User: What is the target, and where does the binder sit?

Model: The target is bacterial peptide methionine sulfoxide reductase MsrA, which repairs oxidized methionine. The site is rich in aromatic residues and spans helices, strands and loops. Every structure and binding effect here comes from computation, not from laboratory measurement.

User: The target sequence is: MEKEAIFAGGCFWCIEAAFVDMEGVLEVTSGYTDHYEAVKVVYDPDKVAYEKLLERFWQQIDPTDPNGQFADVGPQYRTAIFYADDAQKRAAEKSRDELDRSGKFEEPIVTEILPVGEFYPAEDYHQEYYRKNPTHYKLYKAGSGREGYIKKTWGKD

The starting nanobody, numbered sequentially rather than by an antibody scheme, is: QVQLQESGGGLVQAGGSLRLSCAASGTIFSLGTSGWYRQAPGKERELVASINIAGLPWYADSVKGRFTISRDNAKNTVYLQMNSLKPEDTAVYYCAVYLRFGIGGLPPGYYWGQGTQVTVSS

A model of the two together, with the target as the first chain:
């Protein structure tokens, strides 16, 4: 009954942290798919809908940045949603269209919607970084500009 | 602490090939994303190829299909195979590693080589 969702939103420390406390999320793993830093979210679909994971993801990223995310510039930090099936693909496309229609952003949304490929977990050092190294993580998130962006755009962390 | 040194540059005619090497004085390429950048006179330095810790490559559109990046962690070396070279590929080529955080006794940031000149004549 478990399902998997894969997101690339720049630094995978920050994206992992965004999902770890959601009810129905069972496991979050930082890693790589293609050239992207990405996270794999294992979730119970009876407790959390894929659409709620999408909502959380959009709230963490600047979806108009074609070059990276905040202080992290490079193709590995570009944004993407990786779908495992047609239902995920359609939900992701619908959520992007709704966000684009909202008028929240002045620039086009450039986040890619791509088929899932192989996922390579990062070394254990990277997993749960927000918990294992909370002071450094907090300084990194604030200093990168991500925390300020989220607050300005969404009114929350 | 760790120094990067490029080699393999030179003068080559259009359509030719070169293989660049970037040797590190210690372990670094398994710790961060490695890349080849180039800078032509009067232009900004641009990333042309990268390879992440998992060994997965990325290429700029201008070199895709012609350049191949690879890594040998045992030799502490990253390579750039450049085929079908064009005059517009003329630049100083730099290898670099980006460390997002301090690791292995190395502070975070970019580690750059000194650069190697590639000149492609028509």
């Amino acid at each position: 009954m478990e399902k998997e969702a894969i997101f690339a939103g720049g630094c995978f420390w920050c994206i992992e942290a965004a999902f770890v406390d959601m009810e129905g999320v069972l496991e979050v793993t930082s890693g790589y798919t293609d050239h992207y830093e990405a996270v794999k979210v294992v979730y119970d679909p009876d407790k959390v809908a894929y659409e709620k994971l999408l909502e959380r993801f959009w709230q963490q990223i600047d979806p108009t940045d074609p070059n990276g995310q905040f202080a992290d510039v490079g193709p590995q930090y570009r944004t993407a949603i990786f779908y495992a099936d047609d239902a995920q693909k359609r939900a992701a496309e619908k959520s992007r269209d709704e966000l684009d229609r909202s008028g929240k952003f002045e620039e086009p949304i450039v986040t890619e919607i791509l088929p899932v490929g192989e996922f390579y977990p990062a070394e254990d050092y990277h997993q749960e970084y927000y918990r294992k190294n909370p002071t450094h993580y907090k300084l990194y998130k604030a200093g990168s500009g991500r925390e300020g962006y989220i607050k300005k755009t969404w009114g929350k962390d | 602490q760790v120094q990067l040194q490029e080699s393999g540059g030179g003068l080559v005619q259009a359509g030719g090939s070169l293989r660049l090497s970037c040797a590190a004085s210690g372990t670094i390429f398994s710790l961060g994303t490695s890349g080849w950048y180039r800078q032509a006179p009067g232009k900004e330095r641009e990333l042309v190829a990268s390879i992440n810790i998992a060994g997965l490559p990325w290429y700029a559109d201008s070199v895709k299909g012609r350049f191949t990046i690879s890594r040998d962690n045992a030799k502490n070396t990253v390579y750039l195979q450049m085929n079908s070279l064009k005059p517009e590929d003329t630049a100083v080529y730099y290898c670099a590693v980006y460390l997002r955080f301090g690791i292995g006794g190395l502070p975070p940031g970019y580690y750059w080589g000194q650069g190697t000149q590639v000149t492609v004549s028509s």

What does the binder replacement F101I do?

Model: F101, in CDR3, rests against the target's W13, Y125 and H126. With isoleucine, predicted affinity increases, and this design becomes the incumbent. I101 keeps W13 and Y125 but loses H126. A compact hydrophobic side chain may fit among these rings more comfortably than another ring does.

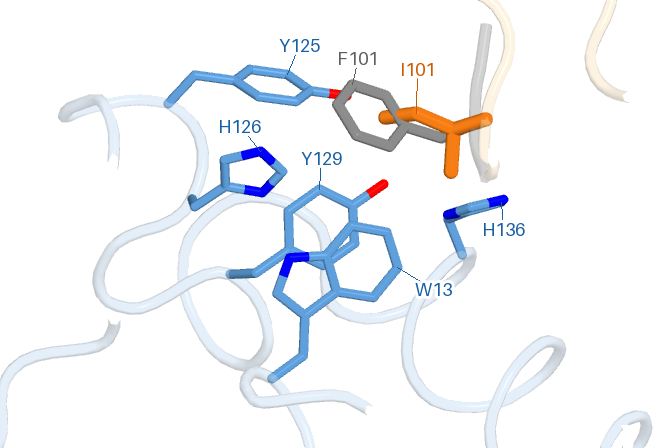
F101I near W13, Y125 and H126, with the old side chain gray, the new one orange and target residues blue. The close-ups each come from a single predicted structure, whose polar contacts are dashed; the discussion ignores those that don't recur across predictions.

User: What about P57E in CDR2?

Model: P57 only grazes the target's D34 and H35. The replacement is predicted to weaken binding greatly, and the variant has no reliable placement on the target. Such light contact explains little, but proline's constrained backbone may help position the neighboring binder residues L56 and W58.

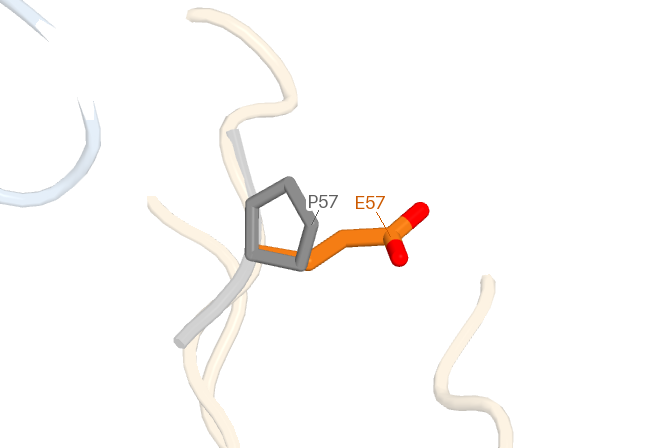
P57E, with no target residue close enough to be drawn.

User: How does I101K fare?

Model: The incumbent's I101 touches W13 and Y125 on the target. The lysine variant is a far poorer predicted binder, with no dependable binding geometry. Putting a charged group into this hydrophobic contact probably costs too much in lost hydration.

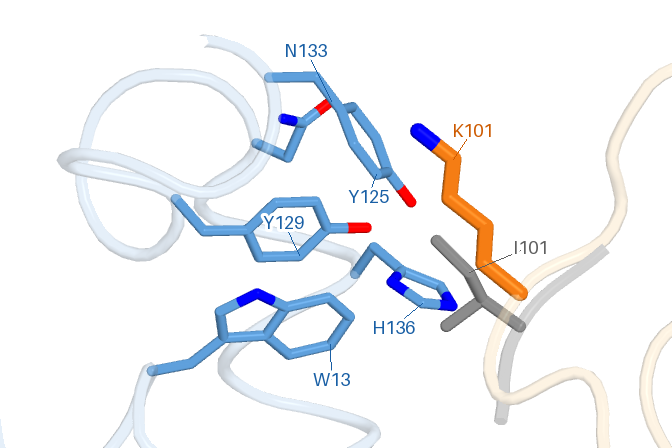
I101K near the target's W13, Y125 and Y129.

User: And P57N?

Model: This replaces the proline at the fringe of the target's D34 and H35 with a neutral polar residue. Predicted affinity is much lower. N57 brushes the same residues, so contacts do not explain the loss, and backbone shape remains a plausible cause.

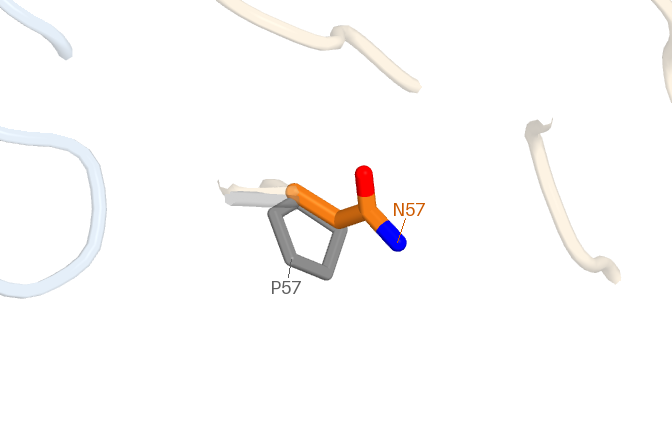
P57N, with no target residue within drawing range.

User: What happens with P57K?

Model: Here a positive side chain replaces the proline that skims the target's D34 and H35. It is computed to be highly unfavorable, and the complex cannot be modelled with confidence. Negative, neutral and positive replacements all fare badly, suggesting that proline itself matters. The incumbent keeps P57.

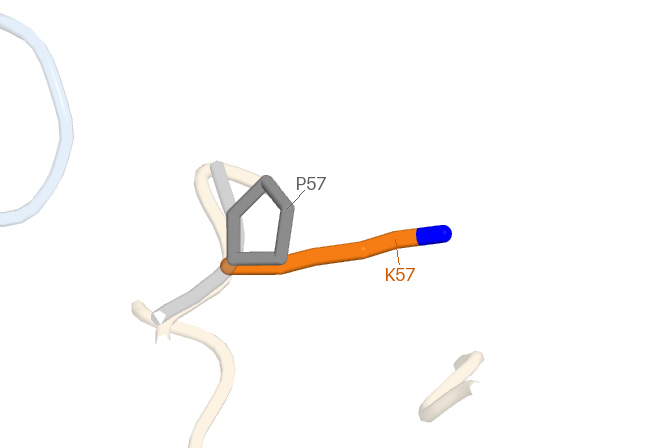
P57K, with no target residue near enough to show.

User: What does R100T do in CDR3?

Model: R100 forms a salt bridge with the target's E37 and lies against W13 and Y140. Predicted affinity decreases sharply, and no trustworthy pose emerges. Threonine is short and uncharged, so it probably cannot replace that anchor to E37.

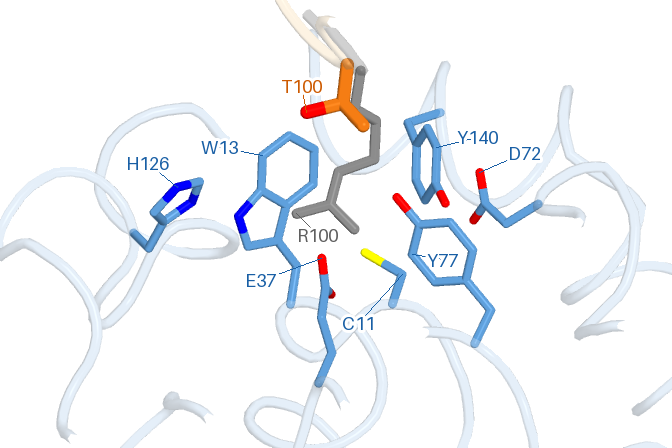
R100T laid onto the earlier design's pose, near the target's W13, E37 and Y140.

User: How about L56K?

Model: L56, in CDR2, nestles against the target's D34 and Y120. Lysine is predicted to weaken binding severely, leaving the binder's placement uncertain. Although a nearby aspartate might seem to invite a positive charge, leucine's hydrophobic fit appears more valuable.

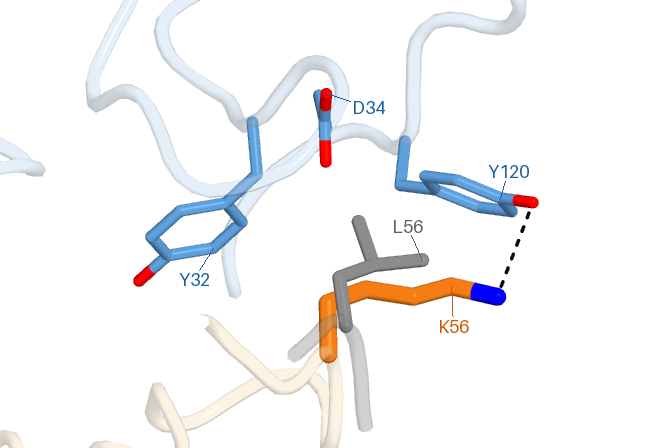
L56K beside the target's Y32, D34 and Y120.

User: The next step is A54P. What follows?

Model: A54, also in CDR2, touches the target's Y32. The proline variant is a better predicted binder and becomes the incumbent. P54 keeps Y32 and also reaches Y120. Its ring probably offers these tyrosines more nonpolar surface, and it may steady the loop too.

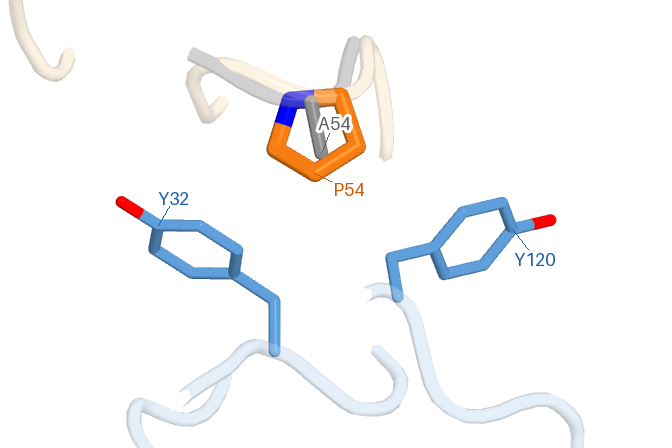
A54P beside the target's Y32 and Y120.

User: What about I101V?

Model: I101 sits against the target's W13 and Y125. With valine, predicted affinity is essentially unchanged, so the incumbent stays. V101 keeps both contacts, suggesting that either of these beta-branched hydrophobic residues suits the spot.

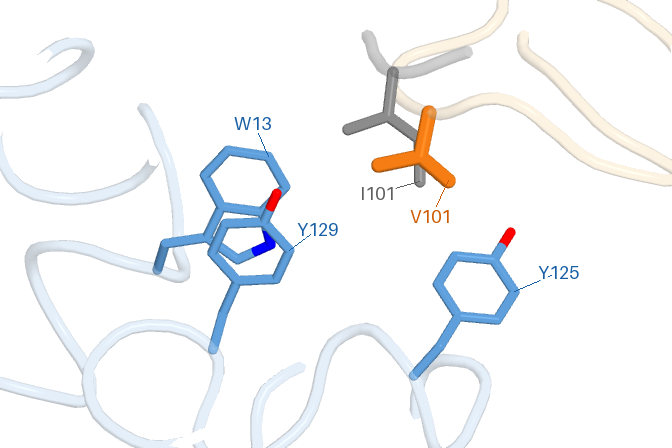
I101V near the target's W13, Y125 and Y129.

User: And L56P?

Model: This replaces the leucine lying against the target's D34 and Y120. It is computed to be strongly unfavorable. P56 still meets both residues, but the surroundings shift. The binder's N52 loses its hydrogen bond to the D34 backbone, P54 loses Y120, and I101 loses Y125.

New hydrogen bonds from the binder's T33 to Q76 and Y98 to D72, and a contact from N52 to Y32, apparently do not compensate. Proline here may distort CDR2.

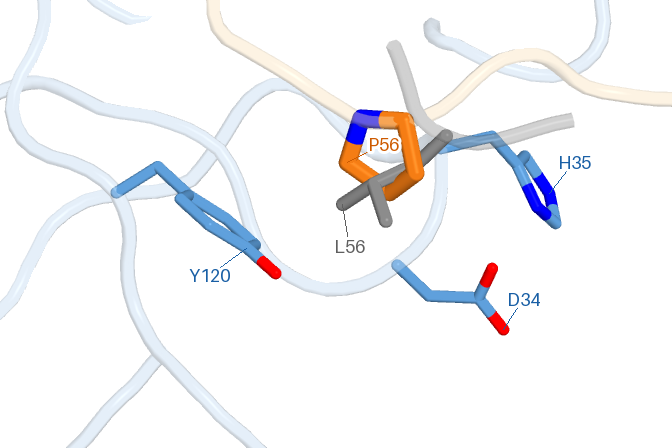
L56P beside the target's D34, H35 and Y120.

User: How does the paired replacement R100K/Y110K fare?

Model: In the incumbent, R100 touches the target's W13 and pairs with E37, while Y110 only brushes V73. Together, the replacements are predicted to strengthen binding, and both enter the incumbent.

K100 retains W13 and the salt bridge and adds F12 and H126. K110 has no persistent target contact. Lysine may fit the aromatic surroundings of E37 better than arginine, but neither replacement is tested alone, so the credit belongs to the pair.

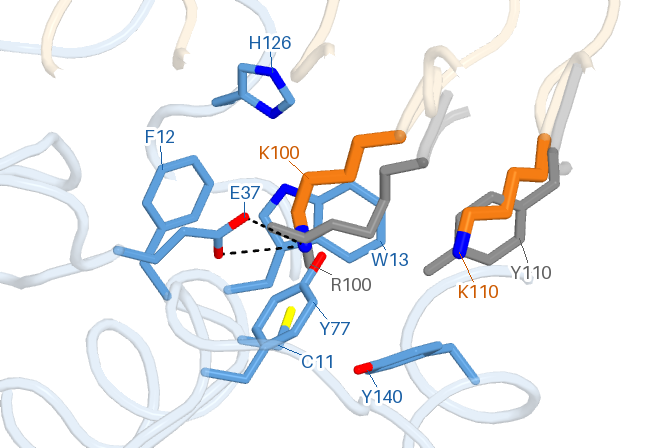
R100K/Y110K, with the target's F12, W13, E37 and H126.

User: What about G102Y/I103P in CDR3?

Model: G102 makes no lasting target contact, and I103 leans on the target's Y125. Predicted affinity decreases, so the incumbent stands. Y102 grazes E123 and P103 keeps Y125, but the binder's I101 leaves W13 and Y125 for H136. Removing a flexible glycine while adding a proline may reshape the loop, though their separate effects are unknown.

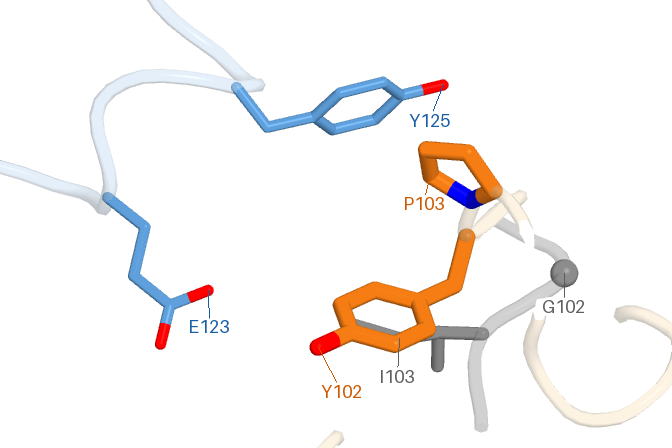
G102Y/I103P near the target's E123 and Y125, with the old binder laid onto the new pose.

User: What does I101F do in this background?

Model: I101 now touches the target's W13, Y125 and H126. Restoring phenylalanine gives a much poorer predicted binder. F101 meets the same residues, but its neighbor K100 loses F12 and H126. The larger ring may crowd the lysine, consistent with the earlier preference for a compact side chain.

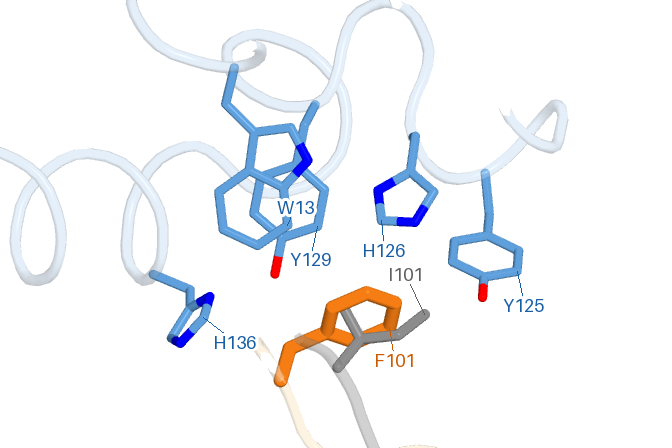
I101F among the target's W13, Y125 and H126.

User: And I53P in CDR2?

Model: I53 makes only glancing contact with the target's Y32. The replacement is computed to be roughly neutral and is not carried forward. P53 settles against Y32 and the binder's I101 gains Y129, while K100 loses F12. These changes may offset one another.

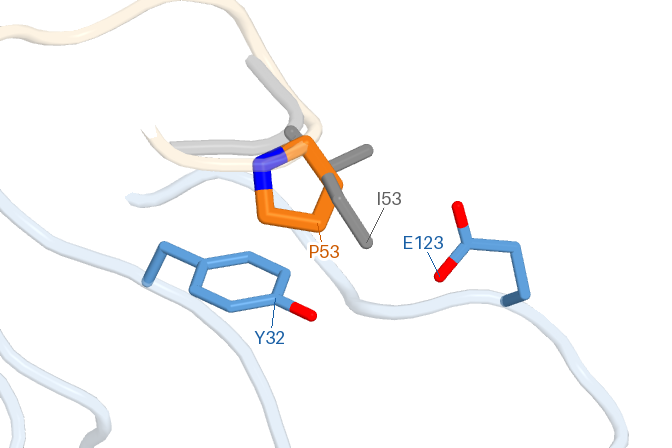
I53P near the target's Y32 and E123.

User: What happens with K100D?

Model: K100 pairs with the target's E37 and touches F12, W13 and H126. With aspartate, predicted affinity is lower, and the incumbent keeps lysine. D100 loses those contacts and puts a negative charge near E37. Repulsion and the missing salt bridge probably outweigh the contact that the binder's I101 gains with Y129.

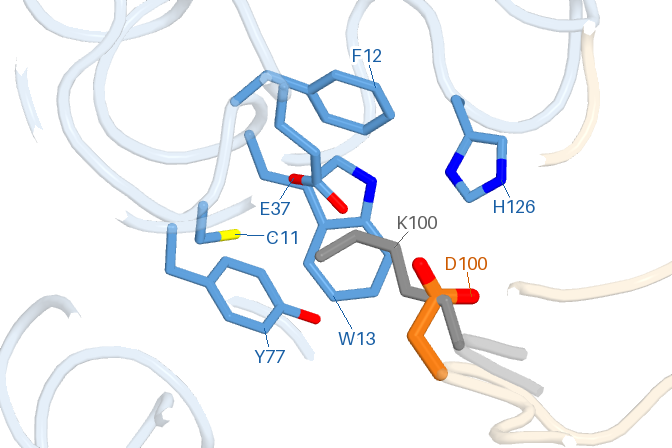
K100D near the target's F12, W13, E37 and H126.

User: Which design is best overall?

Model: The incumbent, carrying A54P/R100K/F101I/Y110K, is a far better predicted binder than the start, and its interface is modelled with confidence. Its sequence is: QVQLQESGGGLVQAGGSLRLSCAASGTIFSLGTSGWYRQAPGKERELVASINIPGLPWYADSVKGRFTISRDNAKNTVYLQMNSLKPEDTAVYYCAVYLKIGIGGLPPGKYWGQGTQVTVSS

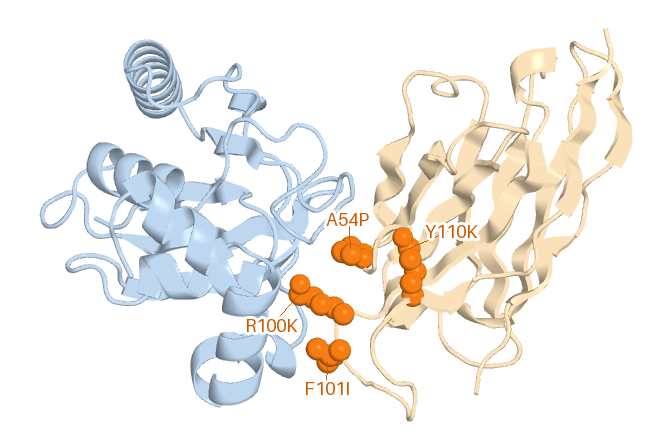
The whole final complex, with the target pale blue, the binder pale orange and side chains that differ from the start as orange spheres.

User: What does this target want from a binder?

Model: In CDR3, the predictions favor a long, positive side chain at 100 to pair with the target's E37. The best design uses lysine there, introduced together with K110. At 101 they favor isoleucine or valine against W13 and Y125, with the binder's I103 also covering Y125.

In CDR2 they favor proline at 54 against the target's Y32 and Y120, leucine at 56 against D34 and Y120, and proline at 57, probably for loop shape. The binder's N52 hydrogen-bonds to the D34 backbone, W58 meets H35 and P75, and framework L47 also meets P75, though these positions are untested.

The predictions disfavor threonine or aspartate at 100, lysine or phenylalanine at 101, lysine or proline at 56, polar or charged replacements at 57, and the G102Y/I103P combination.